Engineer: The target is a C1q domain-containing protein from Astyanax mexicanus, possibly just one domain of it: ITILRMLMVCMCCSTGQTSIKTKHALSCVTVRPKVAFSAGIGPPQRILGPFNAETNLIYSKVLTNIGGAYNSHTGVFTAPVRGIYYIRFTGSEYGNTSNNIGVNLYKNEQILMHLGENGSDGLAKHISSGVTLELEAGDVVYTRLPEHYVLWGGPGFRTSFSGFLIFPM

The starting design is an 82-residue minibinder: QSLKELFESNPELGEQYVPQAKELIRETLKTEFGLSPSDYTIEYKGVKDDKMIFTVKDKDGNKIADAYSWIEDGKMWVRLVN

Folding the sequences together gives this model.
Amino acid sequence: ITILRMLMVCMCCSTGQTSIKTKHALSCVTVRPKVAFSAGIGPPQRILGPFNAETNLIYSKVLTNIGGAYNSHTGVFTAPVRGIYYIRFTGSEYGNTSNNIGVNLYKNEQILMHLGENGSDGLAKHISSGVTLELEAGDVVYTRLPEHYVLWGGPGFRTSFSGFLIFPM
Amino acid sequence: QSLKELFESNPELGEQYVPQAKELIRETLKTEFGLSPSDYTIEYKGVKDDKMIFTVKDKDGNKIADAYSWIEDGKMWVRLVN
């Protein structure tokens, strides 16, 4: 019964008498959004590509998707809040192929990074790189397979796409 | 971005905010009303007018207070009213 009314906002109110006493309490803390994802191409085991045009990559095997910002049906990460993010790609190829391996990393409509390795020696390859990005809410990040490039797909997460929010801004 | 839009487009992130709001409500109940968590329950009612809506009830189910929570300038706000 003693939890009735607390005048928080009314610390700026008149100290005049009122016939109705409603108590308010006002509090705040810094919000702490949690955003992280890791996804791989996933099974079945196969070579992706080569294709005759640059092709969006869909990492359908989700290991982590805290905050729900990665869409495993489109391969697209959408920043849900403004902030600083880390984004990383890892790719592989085990075939005896002369095709290059790699990826183009996009923010919205712009290539931010090309990661690639020449395939002419026919040897197995494993490449990885990352970038720290300032993103606005609604900015999208995704990868595309360059024309005539290949990548390995399979259960071992050897071709993967990952990222997390370092801090909101 | 409005809470309604956030909960519709990214429900998992929106759901992260409900426990944070409840924790802030608990701290506010302790500091301003002198209540411990054993004295009440906090029921989440959804989003209305760009605020998360909560009802605080005593052990018998009687309403003690309404609570409203929103996000502004990177801060989570709570207002308790009884």

How does it sit?

Analyst: All structures and outcomes here are computed, with no laboratory measurement behind them. The binder's fourth strand pairs with a target strand, its Met76, Val78 and Leu80 forming backbone hydrogen bonds with target Val29, Ser27 and Ala25. Its second helix lies alongside and extends to target Pro33, Lys34 and Pro80.

Engineer: Call the best design so far the parent; every swap is in the binder. True or false: Trp77 to Tyr with Leu80 to Asn weakens predicted binding.

Analyst: True, it is predicted to weaken. In the parent's fourth strand, Trp77 covers target Leu26 and Cys28, while Leu80 pairs with target Ala25. The variant cannot be placed reliably. Reduced hydrophobic surface may be the reason, though either swap could be responsible. The parent stays.

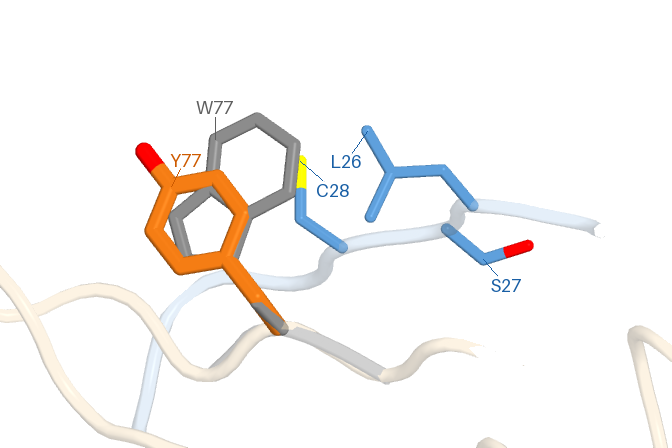
Trp77 to Tyr is laid onto the parent's pose, with the old side chain gray, the new one orange, and target Leu26, Ser27 and Cys28 blue. Here and below, any dashes link polar atoms that lie close in one sampled model; only those that persist from model to model count as bonds in the text.

Engineer: How is modelled binding affected by Tyr17 to Asn, Gly74 to Arg and Lys75 to Arg?

Analyst: Very negatively. Tyr17, on the second helix, rests against target Val31 and Pro33, loop residue Gly74 bonds to that valine's backbone, and Lys75 meets target Cys28. The new contacts are uncertain, but removing a ring and adding charge plausibly suits this nonpolar patch poorly.

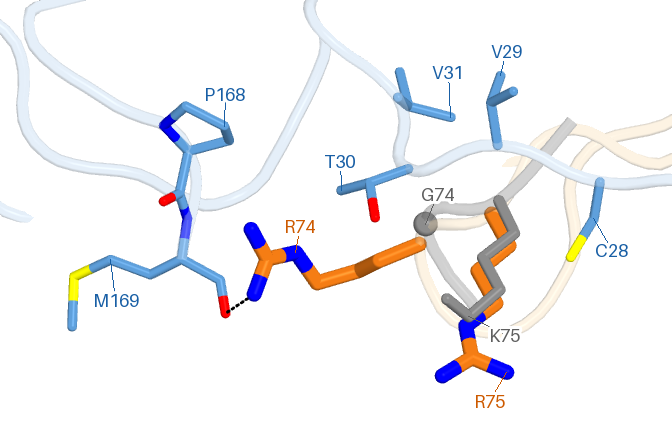
Lys75 to Arg and Gly74 to Arg appear with target Cys28 through Val31, Pro168 and Met169.

Engineer: How does Asn10 to Gln with Leu80 to Met fare against the parent?

Analyst: It is predicted to fare worse. Asn10, in a loop, hydrogen-bonds to the backbone of target Gly67, and the longer glutamine may not fit that spacing. With no dependable pose, and the pairing strand also altered, that remains a guess.

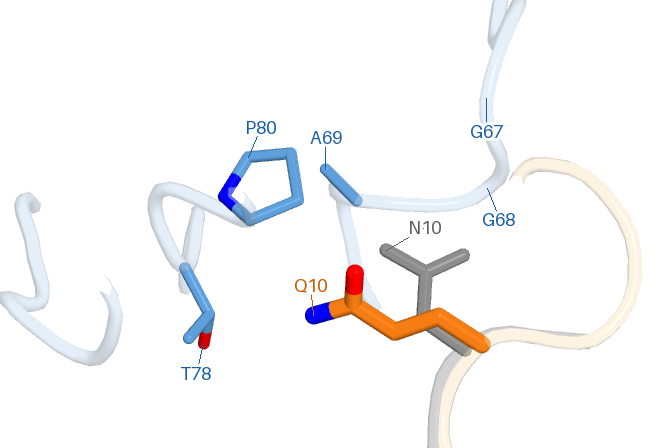
Asn10 to Gln is shown near target Gly67, Gly68 and Pro80.

Engineer: Does the trial of Phe33 to Val, Met76 to His and Arg79 to Tyr lose or gain predicted affinity?

Analyst: It loses a great deal in the prediction. Phe33 and Arg79 only graze the target around Ala25, whereas Met76 pairs with target Val29. Histidine may be too polar there, but the variant has no clear placement to support this.

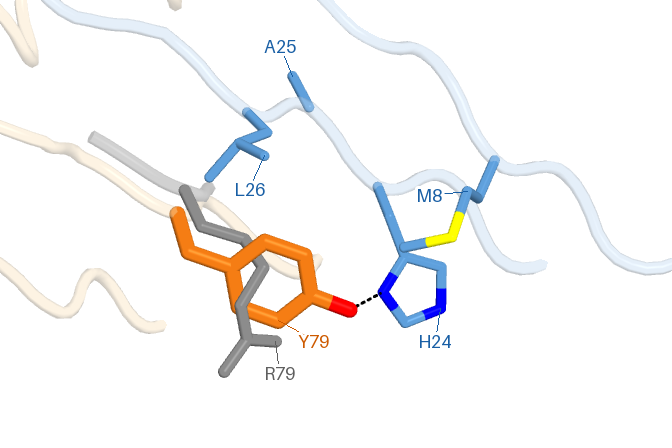
Arg79 to Tyr is drawn with target His24, Ala25 and Leu26.

Engineer: If Glu32 to Gln and Leu80 to Asp were the only differences from the parent, would predicted binding remain the same?

Analyst: No, it would be expected to decrease. Both original residues meet target Ala25, Glu32 from the helix and Leu80 from the strand. Their replacements' contacts are unresolved. Aspartate generally favors strands less than leucine does, which could loosen the pairing.

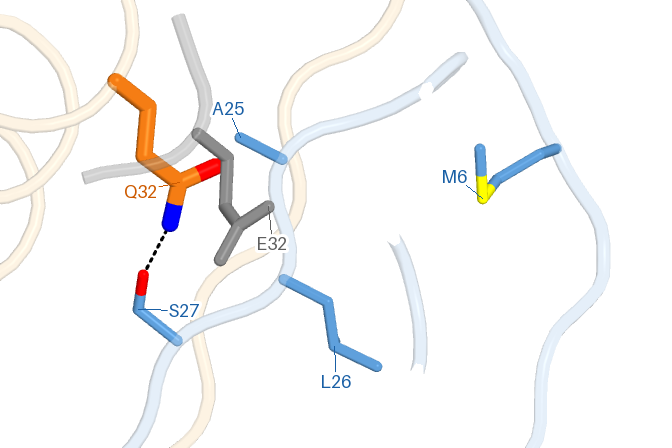
Glu32 to Gln appears beside target Ala25, Leu26 and Ser27.

Engineer: True or false: Leu13 to Ile, Gln16 to Tyr and Leu24 to Val weaken predicted binding.

Analyst: True, and the computed drop is large. Along the second helix, Leu13 touches target Pro33 and Pro80, Gln16 bonds to the backbone of target Lys34, and Leu24 covers target Ser27 through Val29. No trustworthy arrangement emerges afterward. Isoleucine and valine branch near the backbone and may fit this helical face poorly, while tyrosine removes the bonding amide.

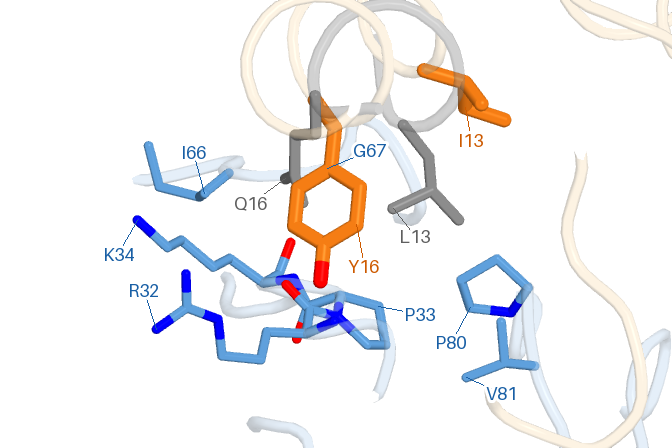
Gln16 to Tyr and Leu13 to Ile are laid onto the parent's pose near target Pro33, Lys34 and Pro80.

Engineer: What do Leu80 to Tyr and Asn82 to Asp do to modelled binding?

Analyst: They lower it in the prediction, so the starting design remains the parent. Leu80 pairs with target Ala25, and the terminal Asn82 brushes target Thr22 and Lys23. The variant's position is uncertain, and these contacts don't explain the loss.

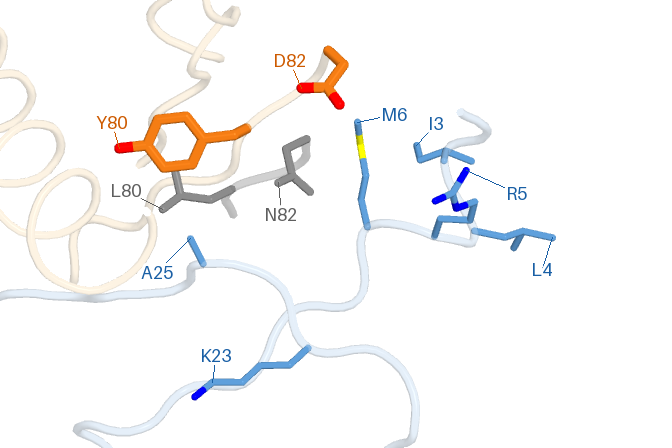
Leu80 to Tyr and Asn82 to Asp are shown with target Ile3 through Met6, Lys23 and Ala25.

Engineer: How does a variant with Lys75 to Met, Leu80 to Val and Val81 to Ile compare?

Analyst: It is predicted to fare better and becomes the parent. Where Lys75 meets target Cys28, Met75 spreads across Cys28, Val29 and Thr30. Val80 keeps the backbone bond to target Ala25, Ile81 stays against target His24, and binder Thr28 gains contact with that alanine. Broader nonpolar packing and strand-favoring side chains may both help, but no swap is isolated.

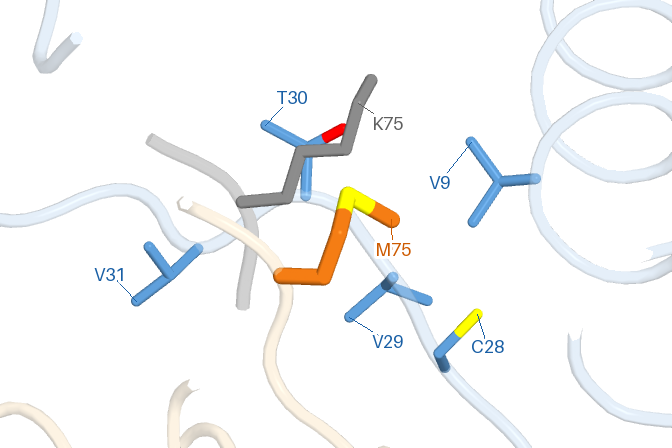
Lys75 to Met is drawn with target Cys28, Val29 and Thr30.

Engineer: Is predicted affinity lost or gained with Gln1 to Glu and Trp77 to Pro?

Analyst: Predicted affinity is lost. Pro77 still reaches target Cys28 but no longer target Leu26, which binder Trp70 also leaves. Position 1 gives up only a faint contact. Uncovering that leucine is a plausible cause, and proline generally fits strands poorly.

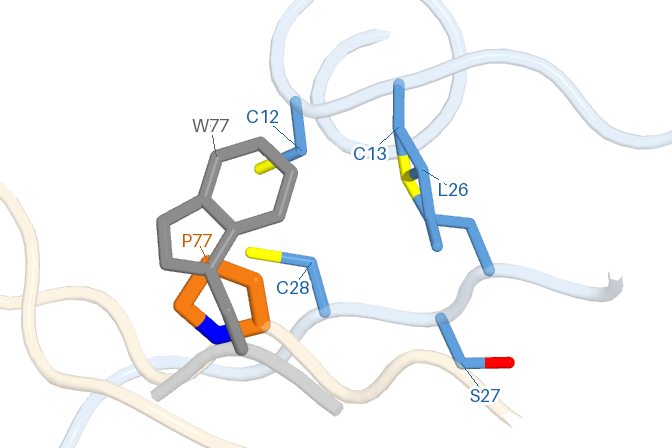
Trp77 to Pro appears with target Leu26, Ser27 and Cys28.

Engineer: With only Gly74 to Leu and Met76 to His, would modelled binding stay the same?

Analyst: No, it would be expected to fall sharply. Gly74 and Met76 pair with the backbone of target Val31 and Val29, and the methionine also leans on Val31. The variant lacks a reliable pose. Histidine at 76 again accompanies a large loss, though the leucine may contribute.

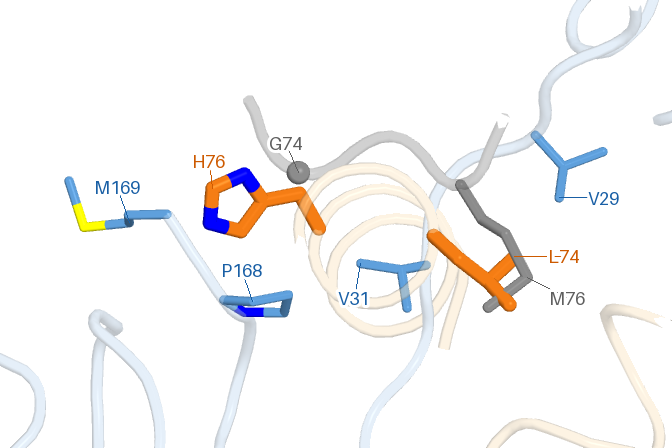
Met76 to His and Gly74 to Leu are laid onto the parent's pose beside target Val29, Val31, Pro168 and Met169.

Engineer: True or false: Asn10 to Ile, Met75 to Tyr and Met76 to Phe make a weaker predicted binder.

Analyst: True, it is predicted to be far weaker. Isoleucine cannot supply Asn10's side-chain bond to target Gly67, and rigid rings may follow target Cys28 through Val31 less well than flexible methionines. Both are inferences, since the new interface is unresolved.

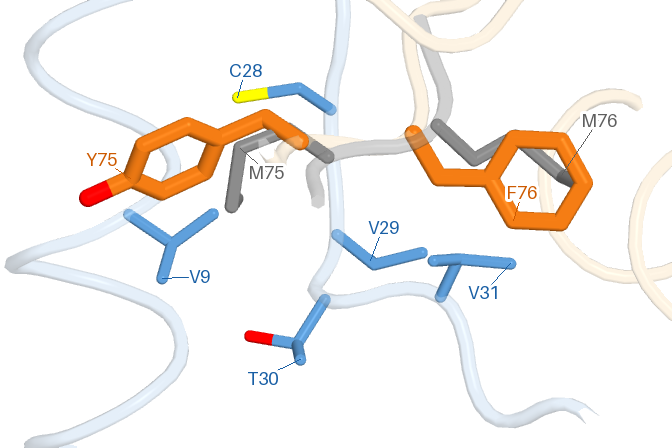
Met75 to Tyr and Met76 to Phe are laid onto the parent's pose along target Cys28 through Val31.

Engineer: How is computed binding affected by Glu27 to Ser and Glu32 to Arg?

Analyst: Negatively, by a wide margin. On the second helix, Glu27 has no lasting target contact, while Glu32 lies against target Ala25. The helix becomes more positive, perhaps unfavorably near target Lys23, but no firm placement confirms that.

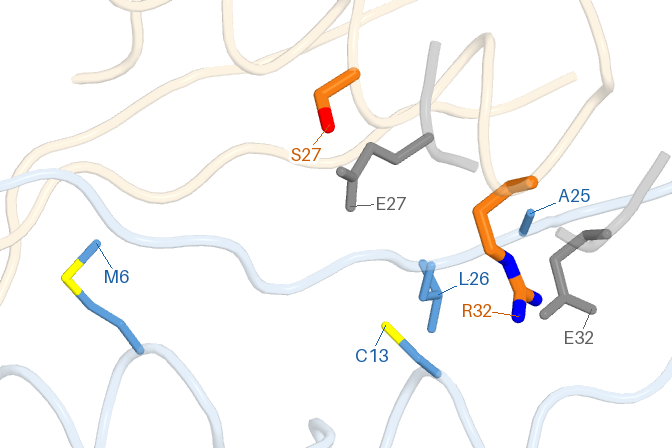
Glu32 to Arg and Glu27 to Ser are shown with target Met6, Cys13, Ala25 and Leu26.

Engineer: How does Leu13 to Met with Asn82 to Gln fare?

Analyst: Better in the prediction, and both swaps carry forward. Met13 keeps the contacts with target Pro33 and Pro80, and Gln82 retains the backbone bond that Asn82 makes to target Lys23 in this parent. Binder Leu6 gains contact with target Pro80, while binder Thr28 leaves target Ala25. Methionine may let the helices settle around the prolines, though its share is not separable.

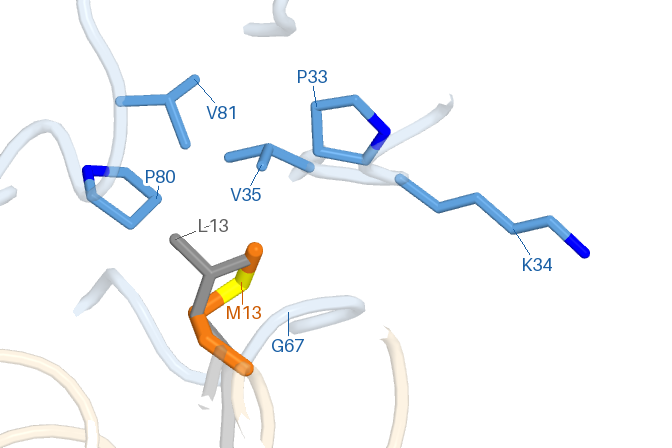
Leu13 to Met is drawn with target Pro33, Lys34 and Pro80.

Engineer: Do Gln1 to Arg, Gln16 to Leu and Val80 to Ile bring a loss or gain in predicted affinity?

Analyst: A large predicted loss. Gln1 only skims the target, Val80 pairs with target Ala25, and Gln16 bonds to the backbone of target Lys34. Leucine's side chain cannot make that bond, a possible explanation, although the variant's contacts are unknown.

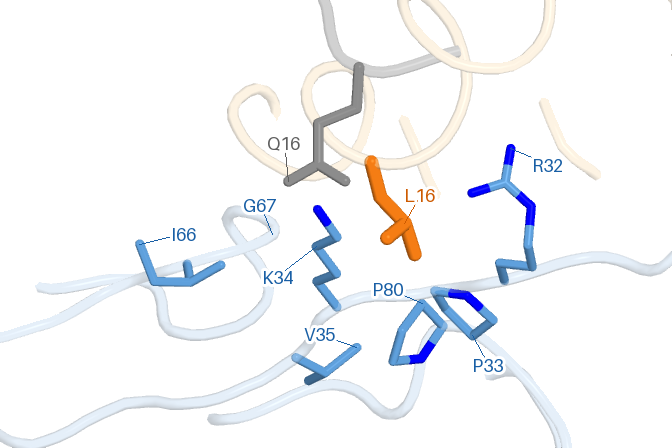
Gln16 to Leu appears near target Arg32, Pro33 and Lys34.

Engineer: If Lys51 to Gln and Gly74 to Val were the only differences, would modelled binding be unchanged?

Analyst: No, it would be expected to increase, and this becomes the parent. Val74 preserves the backbone bond to target Val31 and adds packing against target Pro168 and Met169. Position 51, in the second strand, makes no stable target contact either way. The new hydrophobic contact is the likelier cause, though the swaps come together.

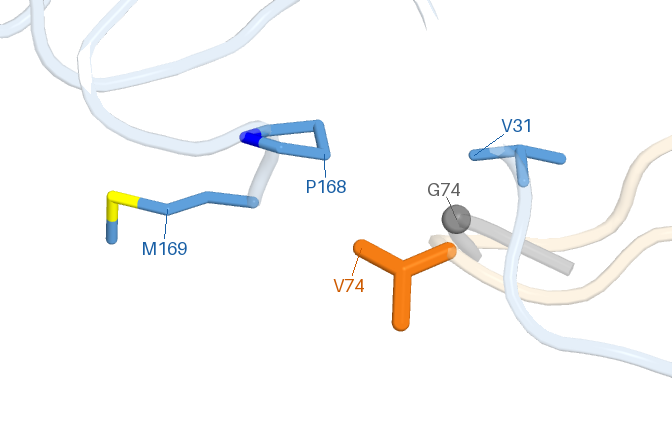
Gly74 to Val is shown with target Val31, Pro168 and Met169.

Engineer: True or false: Thr31 to Arg, Glu32 to Asp and Met76 to Leu weaken predicted binding.

Analyst: True, computed binding drops steeply. Arg31 replaces a glancing contact with a hydrogen bond to target Ser27, and Leu76 keeps the strand pairing while touching target Val29 and Val31. However, Asp32 lacks Glu32's backbone bond to target Lys23. Farther off, binder Glu12 loses its bond to target Gly67 and its packing against Gly68, and binder Gln16 loses its bond to target Lys34. The helix may shift, outweighing the local gains.

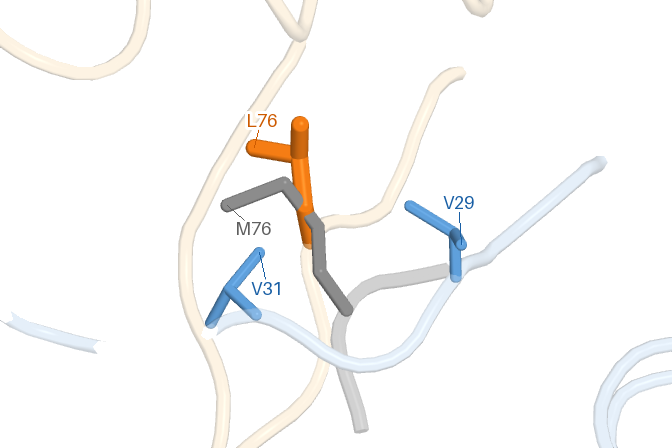
Met76 to Leu is drawn beside target Val29 and Val31.

Engineer: How does predicted binding respond to Gln1 to Ile, Met13 to His and Val80 to Tyr?

Analyst: Very negatively. Gln1 is peripheral, but Met13 nestles against target Pro33 and Pro80, and Val80 pairs with target Ala25. The variant finds no convincing placement. Polarity beside the prolines or bulk on the strand could be responsible.

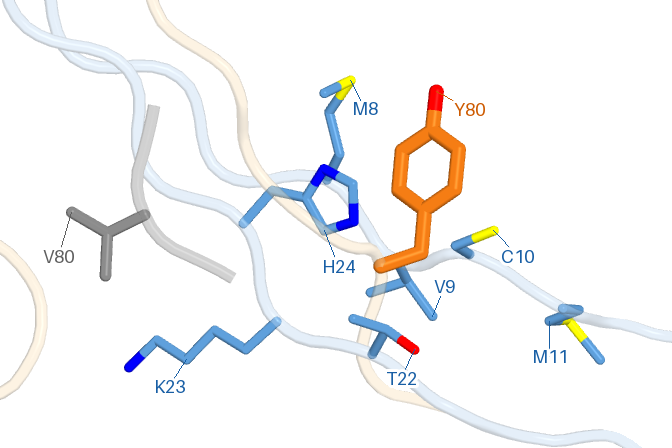
Val80 to Tyr is laid onto the parent's pose with target Met8 through Met11 and Thr22 through His24.

Engineer: How does Gly34 to Asp with Trp77 to Gly fare against the parent?

Analyst: It is predicted to fare worse, so the parent stays. Loop position 34 remains off the interface, while Gly77 merely grazes target Ser27 and Cys28 and abandons target Leu26. Binder Thr28 and Val78 gain packing against target Ala25 and Ser27, apparently too little to replace the ring.

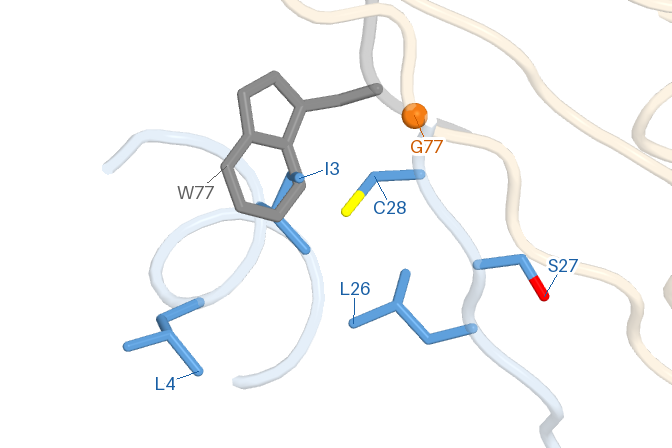
Trp77 to Gly appears with target Leu26, Ser27 and Cys28.

Engineer: Which design is best overall?

Analyst: The one carrying Leu13 to Met, Lys51 to Gln, Gly74 to Val, Lys75 to Met, Leu80 to Val, Val81 to Ile and Asn82 to Gln. It is predicted to bind far better than the start, with a confidently modelled interface: QSLKELFESNPEMGEQYVPQAKELIRETLKTEFGLSPSDYTIEYKGVKDDQMIFTVKDKDGNKIADAYSWIEDVMMWVRVIQ

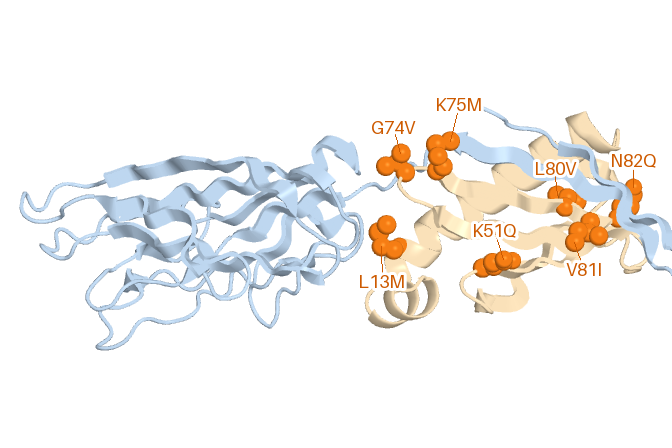
The whole final complex shows the target in pale blue and the binder in pale orange, with side chains that differ from the start as orange spheres.

Engineer: What does this target want from a binder?

Analyst: The predictions favor backbone pairing along target Lys23 through Val31, supported by nonpolar side chains. On the binder, that means a compact valine at 74 reaching target Pro168 and Met169, flexible methionines at 75 and 76, tryptophan at 77 over target Leu26 and Cys28, and strand-favoring Val78, Val80 and Ile81.

They also favor a helix alongside, with hydrophobic Met13 against the target's prolines, aromatic Tyr17 on target Pro33, and Leu24 on the target strand. The binder's polar Asn10, Glu12, Gln16 and Gln20 bond to the backbone of target loops, while Thr28 and Glu32 hold the helix's other end.

They disfavor variants that replace binder Asn10, Gln16, Glu32, Met76 or Trp77, or put asparagine, aspartate or tyrosine at 80. Even conservative swaps appear among the losses. Because every trial combines swaps, these preferences are inferred, and they are firmest where a position's result recurs.